# Designing a minibinder for the nitrogen regulator P-II

Our target is P-II, a bacterial protein that helps regulate nitrogen metabolism. The site is a stretch of β-strands, rich in hydrophobic side chains and bordered by loops. Against it sits a 79-residue minibinder, which presents a helix and several strands.

Target sequence: MKNEKKLKMVITIVTTEKTEEVIQALRREGVDGWSITRGRGTSLQSYKELWGMRIEPEKELILTLVPEEMAQKVMNAAVAAGELEKPGNGLSLIIDVENATGKIFG

Starting binder: MSLEEVAKRKARDIVEDLEAQAERLGADSLRFEVTLEKEGDEYVIRFTFEGVSNVVTLTVRVFRDEDGNVELEFEVELS

In silico complex, binder last:
Amino acid sequence: MKNEKKLKMVITIVTTEKTEEVIQALRREGVDGWSITRGRGTSLQSYKELWGMRIEPEKELILTLVPEEMAQKVMNAAVAAGELEKPGNGLSLIIDVENATGKIFG
Amino acid sequence: MSLEEVAKRKARDIVEDLEAQAERLGADSLRFEVTLEKEGDEYVIRFTFEGVSNVVTLTVRVFRDEDGNVELEFEVELS
């Protein structure tokens, strides 16, 4: 199975205060690349309904691809480092991503 | 620079980062859908990932605040 990897993506949204700790935790698990973007909002039911305005604490969106066997450890590390079980700190989840062989360009 | 061009660039940057990560992991390519739509005065980027038991949509809204600064807002949806 060494040449046919199943990939997962770990999506993490975390408070700006905890972002450094999350990144360090990902690096300790062997992750050496990510997409990181600063923004707001963290959930399906964001705070925008409460105020009618776009007022929410700043968050970082972190997208990390990992081999399937790493995904749970990476997500657990992000949850711990970001203290994501605390309300308002963010979220992390694992999703499937398809990869393809023989990409066609057109 | 227009808001549409900013939104297109953000979408492309994210896709490029994901593809670079995939390349480092030995994958040929990633498969997911990306759309960009105008909704009122905002541009909305949607990344759709199809999983085994659900579909995950990552939504990035791109808009200007009252000072003219570009802002981003994230939502994650499971369906």
């Amino acid at each position: 199975m060494k040449n046919e990897k199943k990939l997962k993506m770990v999506i993490t949204i975390v408070t700006t205060e905890k972002t450094e700790e999350v990144i360090q935790a990902l690096r300790r698990e062997g992750v050496d690349g990510w997409s990181i973007t600063r923004g707001r909002g963290t959930s399906l039911q964001s705070y925008k309904e409460l105020w009618g305005m776009r007022i929410e604490p700043e968050k970082e969106l972190i997208l990390t691809l990992v081999p399937e066997e790493m995904a749970q450890k990476v997500m657990n590390a992000a949850v711990a480092a970001g203290e994501l079980e605390k309300p308002g700190n963010g979220l992390s989840l694992i999703i499937d991503v398809e990869n393809a062989t023989g990409k066609i360009f057109g | 620079m227009s808001l549409e061009e900013v939104a297109k660039r953000k979408a492309r940057d994210i896709v490029e980062d994901l593809e670079a990560q995939a390349e480092r992991l030995g994958a040929d390519s990633l498969r997911f859908e990306v759309t960009l739509e105008k909704e009122g005065d905002e541009y909305v980027i949607r990344f759709t990932f199809e999983g085994v038991s659900n579909v995950v949509t990552l939504t990035v809204r791109v808009f200007r605040d009252e000072d003219g600064n570009v802002e981003l807002e994230f939502e994650v949806e499971l369906s």

All structures and outcomes here are computed, and none has been checked by experiment. Every swap is in the binder, and each trial is made on the running best and compared with it.

## 1. V76I

We begin on the binder's fourth strand, where V76 only grazes target I11, I13, S43 and L93. Swapping in isoleucine is expected to enhance affinity, and this becomes the running best. I76 packs against target I11, I13 and L93, so the extra carbon probably fills a hydrophobic gap that valine leaves open.

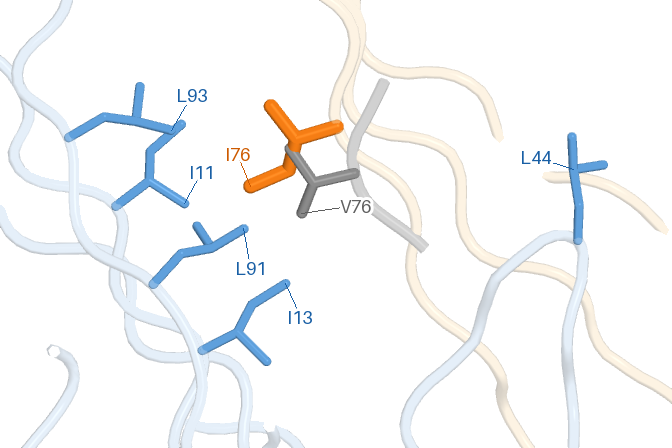
V76I near target I11, I13 and L93, with the old side chain gray, the new one orange and target residues blue. Only one of the repeated predictions is pictured each time, with dashes for its possible hydrogen bonds; the text counts only contacts that most of the models share.

## 2. E73P

On the same strand, E73 rests against target T42. With proline here, predicted affinity falls sharply. P73 just brushes target R40, binder L72 loses its backbone hydrogen bond to that residue, and binder F74 shifts its packing. Proline has no amide hydrogen and constrains the backbone, which likely distorts the strand where it pairs with the target.

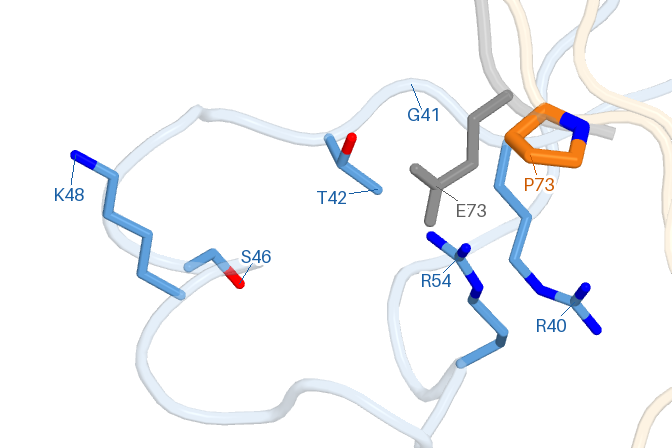
E73P beside target R40, G41 and T42.

## 3. L25V, E50R and L72Y

Helix residue L25 packs against target L7, L65, V66 and P67. On the strands, E50 skims target E98, and L72 bonds to the backbone of target R40. Together, the swaps are expected to reduce affinity. Y72 adds packing on target T37 and R50 stays peripheral, while V25 no longer reaches target L65 or V66. Lost hydrophobic cover may be the cost, though no swap is isolated.

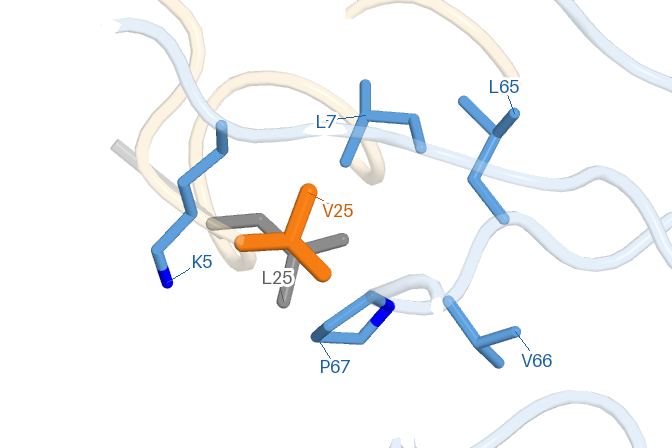
L25V among target L7, L65, V66 and P67.

## 4. E19S, Q21N and L72F

In the helix, E19 has no steady partner, while Q21 packs on target G33, W34 and L65 and hydrogen-bonds to the target's backbone. L72 offers just its backbone bond. Predicted affinity is essentially unchanged. S19 stays free, N21 hydrogen-bonds to target G33 and T64 but leaves W34, and F72 gains target T37. Gains and losses may cancel.

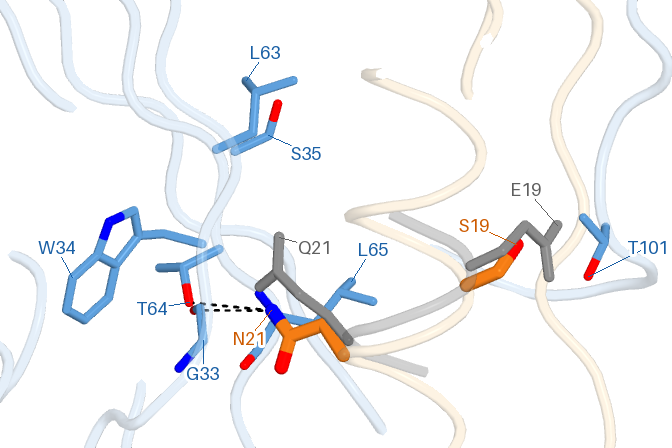
Q21N and E19S, with target G33, W34, T64 and L65.

## 5. L30I

L30, in a binder loop, leans on target L65. Isoleucine is expected to leave affinity about where it is. I30 touches target L65 and V97, but binder S29 loses a hydrogen bond to target A100. Either hydrophobic shape seems to serve.

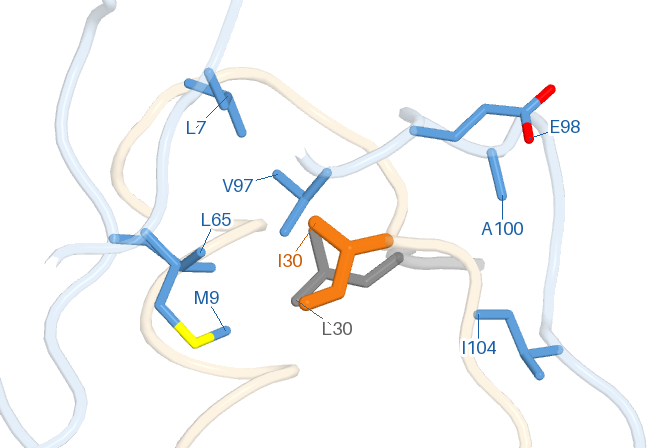
L30I near target L65, V97 and A100.

## 6. Q21N, A22R and F74Y

Q21 lies over target G33, W34 and L65, and its helix neighbour A22 grazes target L65. On the fourth strand, F74 packs against target T37, R38, G39 and L61. This combination is expected to reduce affinity severely, and no reliable bound structure emerges. Since trial 4 tolerates Q21N, suspicion falls on a bulky arginine crowding the helix or a tyrosine hydroxyl entering a snug site.

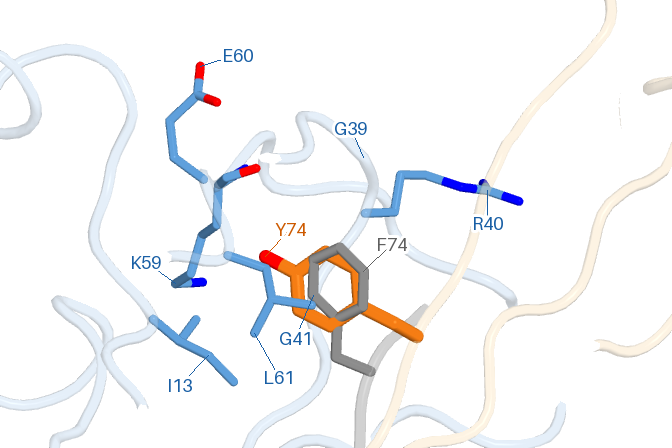
F74Y with target I13, G39, R40 and L61.

## 7. Q21M and L72F

Again we change Q21, with its packing and hydrogen bonds around target L65, and L72, with its backbone bond to target R40. The pair is expected to enhance affinity, and both swaps enter the running best.

M21 gives up the hydrogen bonds and packs on target G33, W34, T64 and L65. F72 keeps the backbone bond and adds target T37, which binder K10 now also engages. L72F brings no net gain in trial 4, hinting that flexible, nonpolar methionine suits this patch, but neither swap is tested alone.

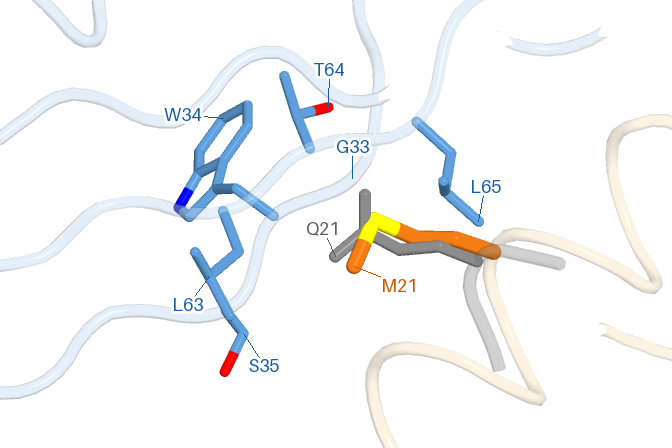
Q21M against target G33, W34, T64 and L65.

## 8. L30K and R31Y

In the running best, loop residue L30 packs on target L65 and V97, and R31 meets target E98 through packing and a backbone hydrogen bond. These swaps lower the predicted affinity. K30 only brushes target A100, Y31 turns to target V97, and the loop's backbone bonds to target E98 and A100 disappear. Replacing a hydrophobic anchor with a charge may help pull the loop away.

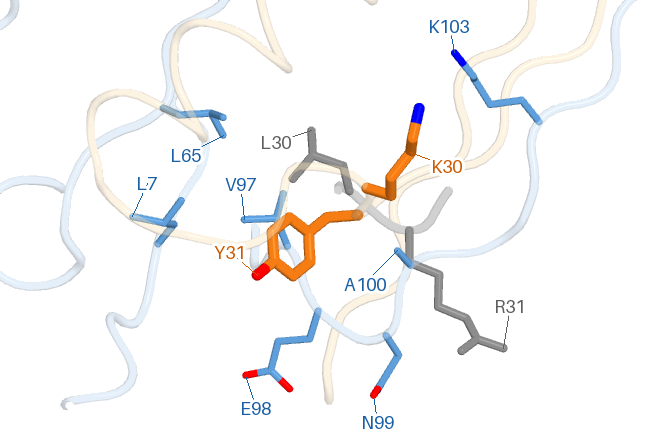
R31Y and L30K near target L65, V97, E98 and A100.

## 9. E50D

E50, on the second strand, has only glancing contact with target D96 and E98. Shortening it makes no appreciable difference to expected affinity. D50 has the same charge and the same faint contacts, so little seems to depend on length here.

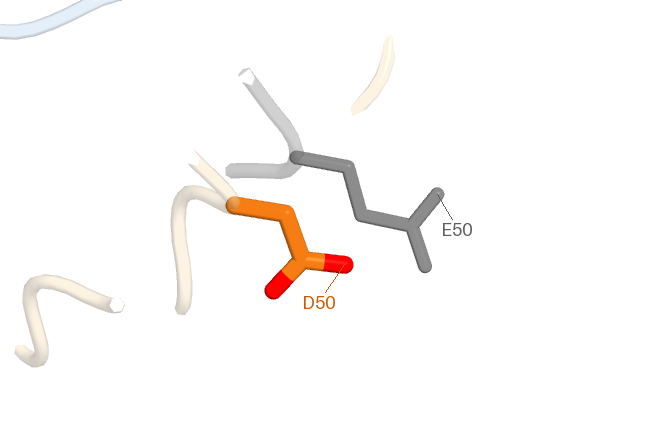
E50D, with no target residue near enough to be drawn.

## 10. R9A, F63Y and E73Y

Helix residue R9 has no lasting target contact. F63, on the third strand, grazes target R40, and E73 grazes target R40 and G41. Predicted affinity rises, and all three swaps join the running best.

A9 remains out of contact. Y63 packs on target R54, and Y73 on target R40, G41 and R54. Aromatic rings can lie against an arginine's flat, charged end, so the tyrosines plausibly extend the interface, although we cannot divide the credit.

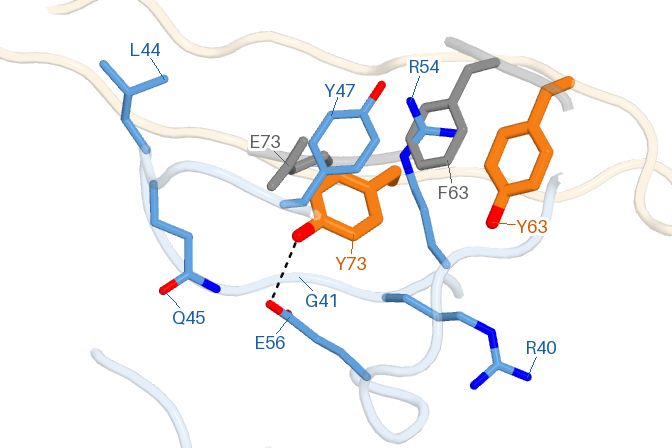
E73Y and F63Y near target R40, G41 and R54.

## 11. I14V, D17H and E75R

In the helix, I14 lightly touches target S35, T37 and L63, and D17 hydrogen-bonds to target S35. Strand residue E75 has no steady partner. The set is expected to reduce affinity. V14 and R75 change little in their contacts, while H17 packs on target S35 without the hydrogen bond. That missing bond is a plausible cause, though not an isolated one.

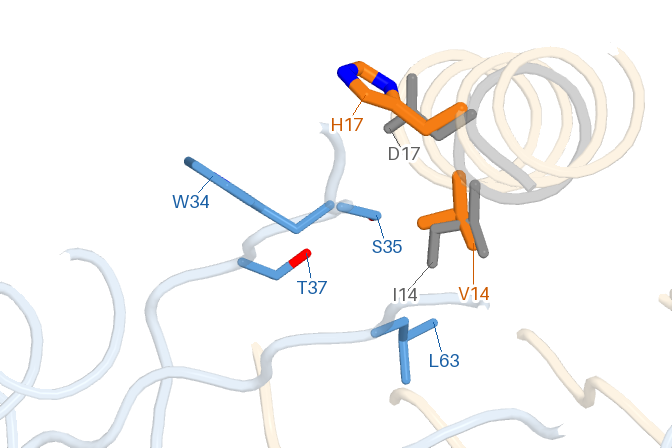
D17H and I14V facing target S35, T37 and L63.

## 12. E77K

Near the end of the fourth strand, E77 makes no stable target contact. Reversing its charge leaves predicted affinity much the same. K77 merely skims target L44, probably too lightly to matter.

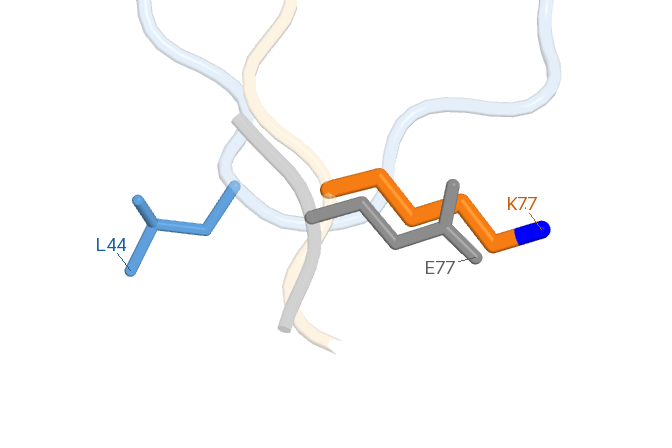
E77K beside target L44.

## 13. F72L and Y73E

Now we restore two starting residues. F72 packs on target T37, and Y73 on target R40, G41 and R54. Expected affinity drops. L72 keeps its backbone bond but loses target T37, and E73 only grazes target R40 and G41. The rings appear to matter, at least as a pair, since the interface thins even with the backbone bond intact.

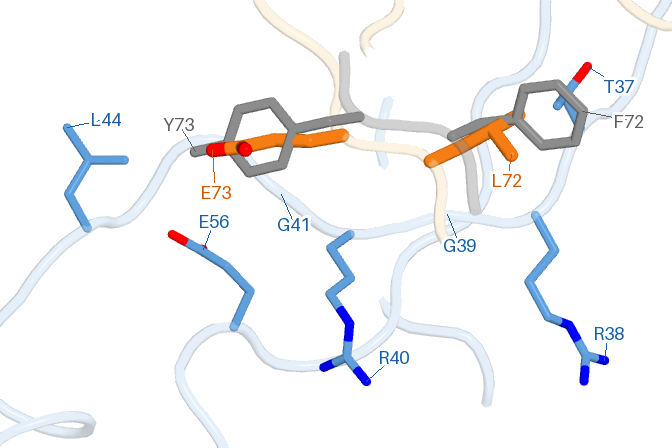
Y73E and F72L along target T37, R38, G39, R40 and G41.

## 14. L30I

We revisit L30, which sits on target L65 and V97, now in a different running best. Once more, affinity is expected to hold steady. I30 keeps both contacts and makes a backbone hydrogen bond with target A100, supporting the idea that the two isomers are interchangeable here.

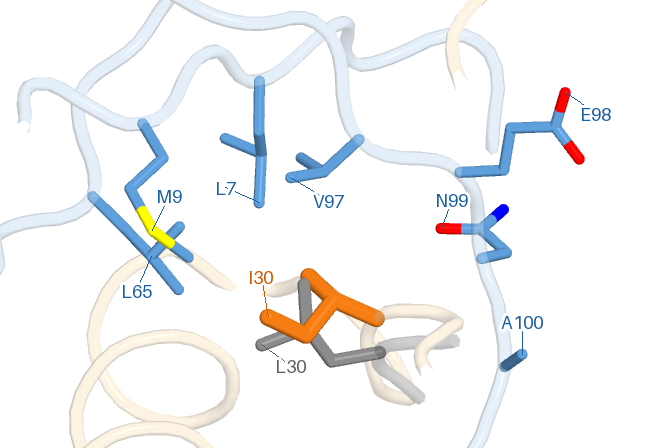
L30I with target L65, V97 and A100.

## 15. Y63F and Y73D

Y63 and Y73 both pack against target R54, and Y73 also covers target R40 and G41. Changing them is expected to reduce affinity greatly. F63 has no steady contact. D73 touches target R40 and hydrogen-bonds to target T42, but neither residue holds target R54. As in trial 13, an acid seems a poor substitute for the ring, even beside arginines.

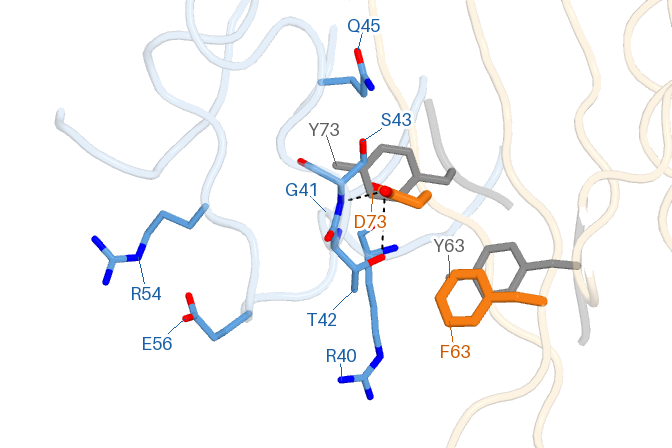
Y73D and Y63F near target R40, T42 and R54.

## 16. E19D

Back in the helix, E19 has no regular partner on the target. Aspartate has no real effect on predicted affinity. D19 is equally unengaged, as suits a position outside the interface.

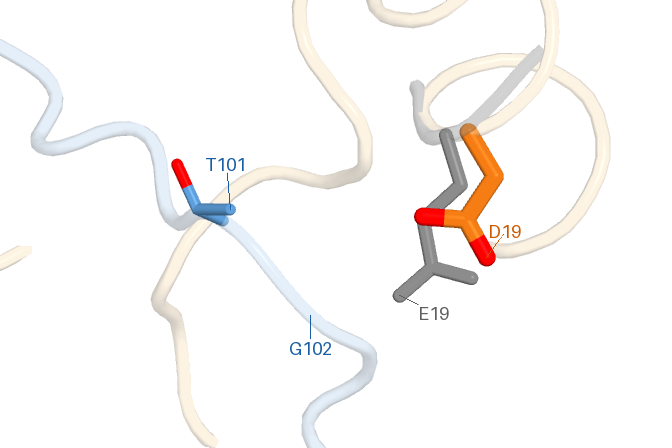
E19D with target T101 and G102.

## 17. A11F and F74D

Helix residue A11 has no steady target contact. F74 packs on target I13, T37, R38, G39, R40 and L61, and bonds to the backbone of R40. Predicted affinity plunges, with no dependable bound structure to inspect. Aspartate would put a charge where a ring meets hydrophobic side chains, and F11 might disturb the binder's own fold. Trial 6 also replaces F74 and loses the complex, which implicates that position without proving it responsible.

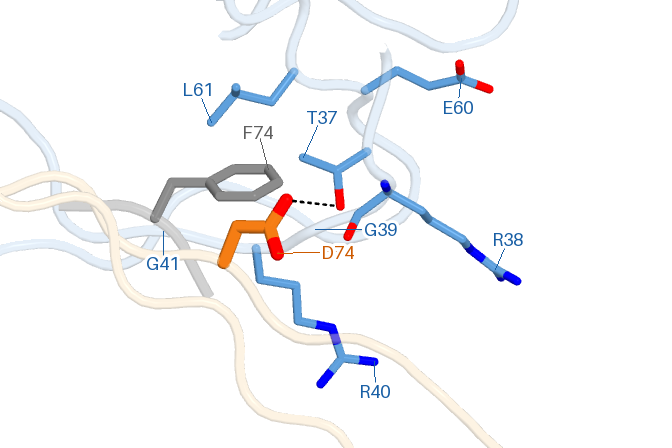
F74D with target T37, G39, R40 and L61.

## 18. A27V

A27, in the loop after the helix, just reaches target L7. With valine, expected affinity hardly moves. V27 packs on target L7 and N99, but binder L25 loses target V66, so one contact may simply be traded for another.

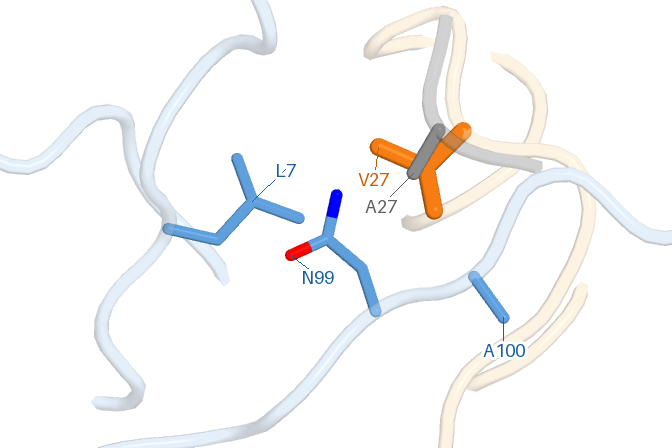
A27V near target L7, N99 and A100.

## 19. E19H and E66W

Neither helix residue E19 nor loop residue E66 holds a steady target contact. The swaps are expected to leave affinity roughly level. H19 stays free, while W66 packs on target M53. The contacts do not explain why that addition brings no gain.

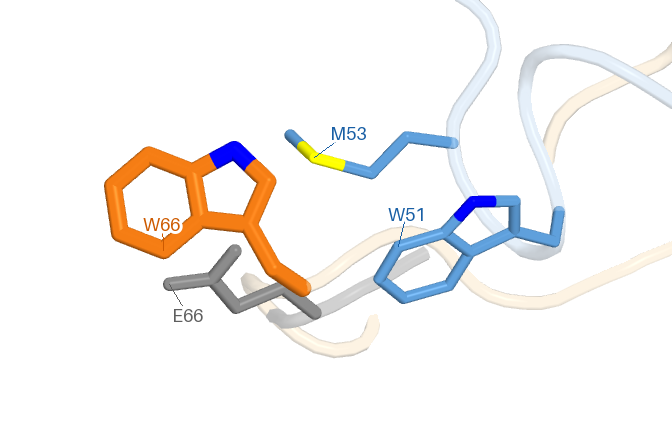
E66W near target W51 and M53.

## What this target wants

The overall best is the design from trial 10, carrying R9A, Q21M, F63Y, L72F, E73Y and V76I. Its modelled interface is confident, and it is expected to enhance affinity greatly over the start.

Final binder: MSLEEVAKAKARDIVEDLEAMAERLGADSLRFEVTLEKEGDEYVIRFTFEGVSNVVTLTVRVYRDEDGNVEFYFEIELS

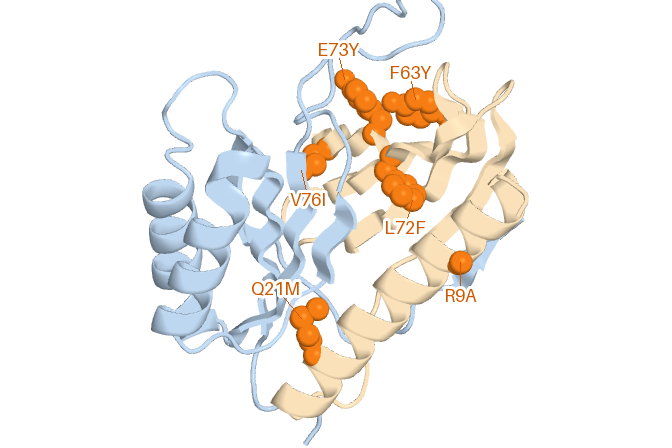
The final complex, with the target pale blue, the binder pale orange and side chains that differ from the start as orange spheres.

The predictions favor hydrophobic side chains fitted to the target's strands. Isoleucine at binder position 76, against target I13 and L93, is the one gain traced to a single swap. Binder F74 sits close by, and M21, L25 and leucine or isoleucine at 30 gather around target L65. Binder L18, F49, V56 and L58 add packing, though no trial varies them.

Along the edge, the predictions favor aromatic rings: binder F72 on target T37, Y73 on target R40 and R54, and Y63 on target R54. They also favor keeping the backbone bonds to target R40 and E98, and the hydrogen bond from binder D17 to target S35.

The clearest thing to avoid is proline at binder position 73. Trials with several swaps also caution against acids there, replacing F74, shortening L25 or putting a charge at 30. The swaps tried at peripheral binder positions 19, 27, 50, 66 and 77 offer no predicted gain.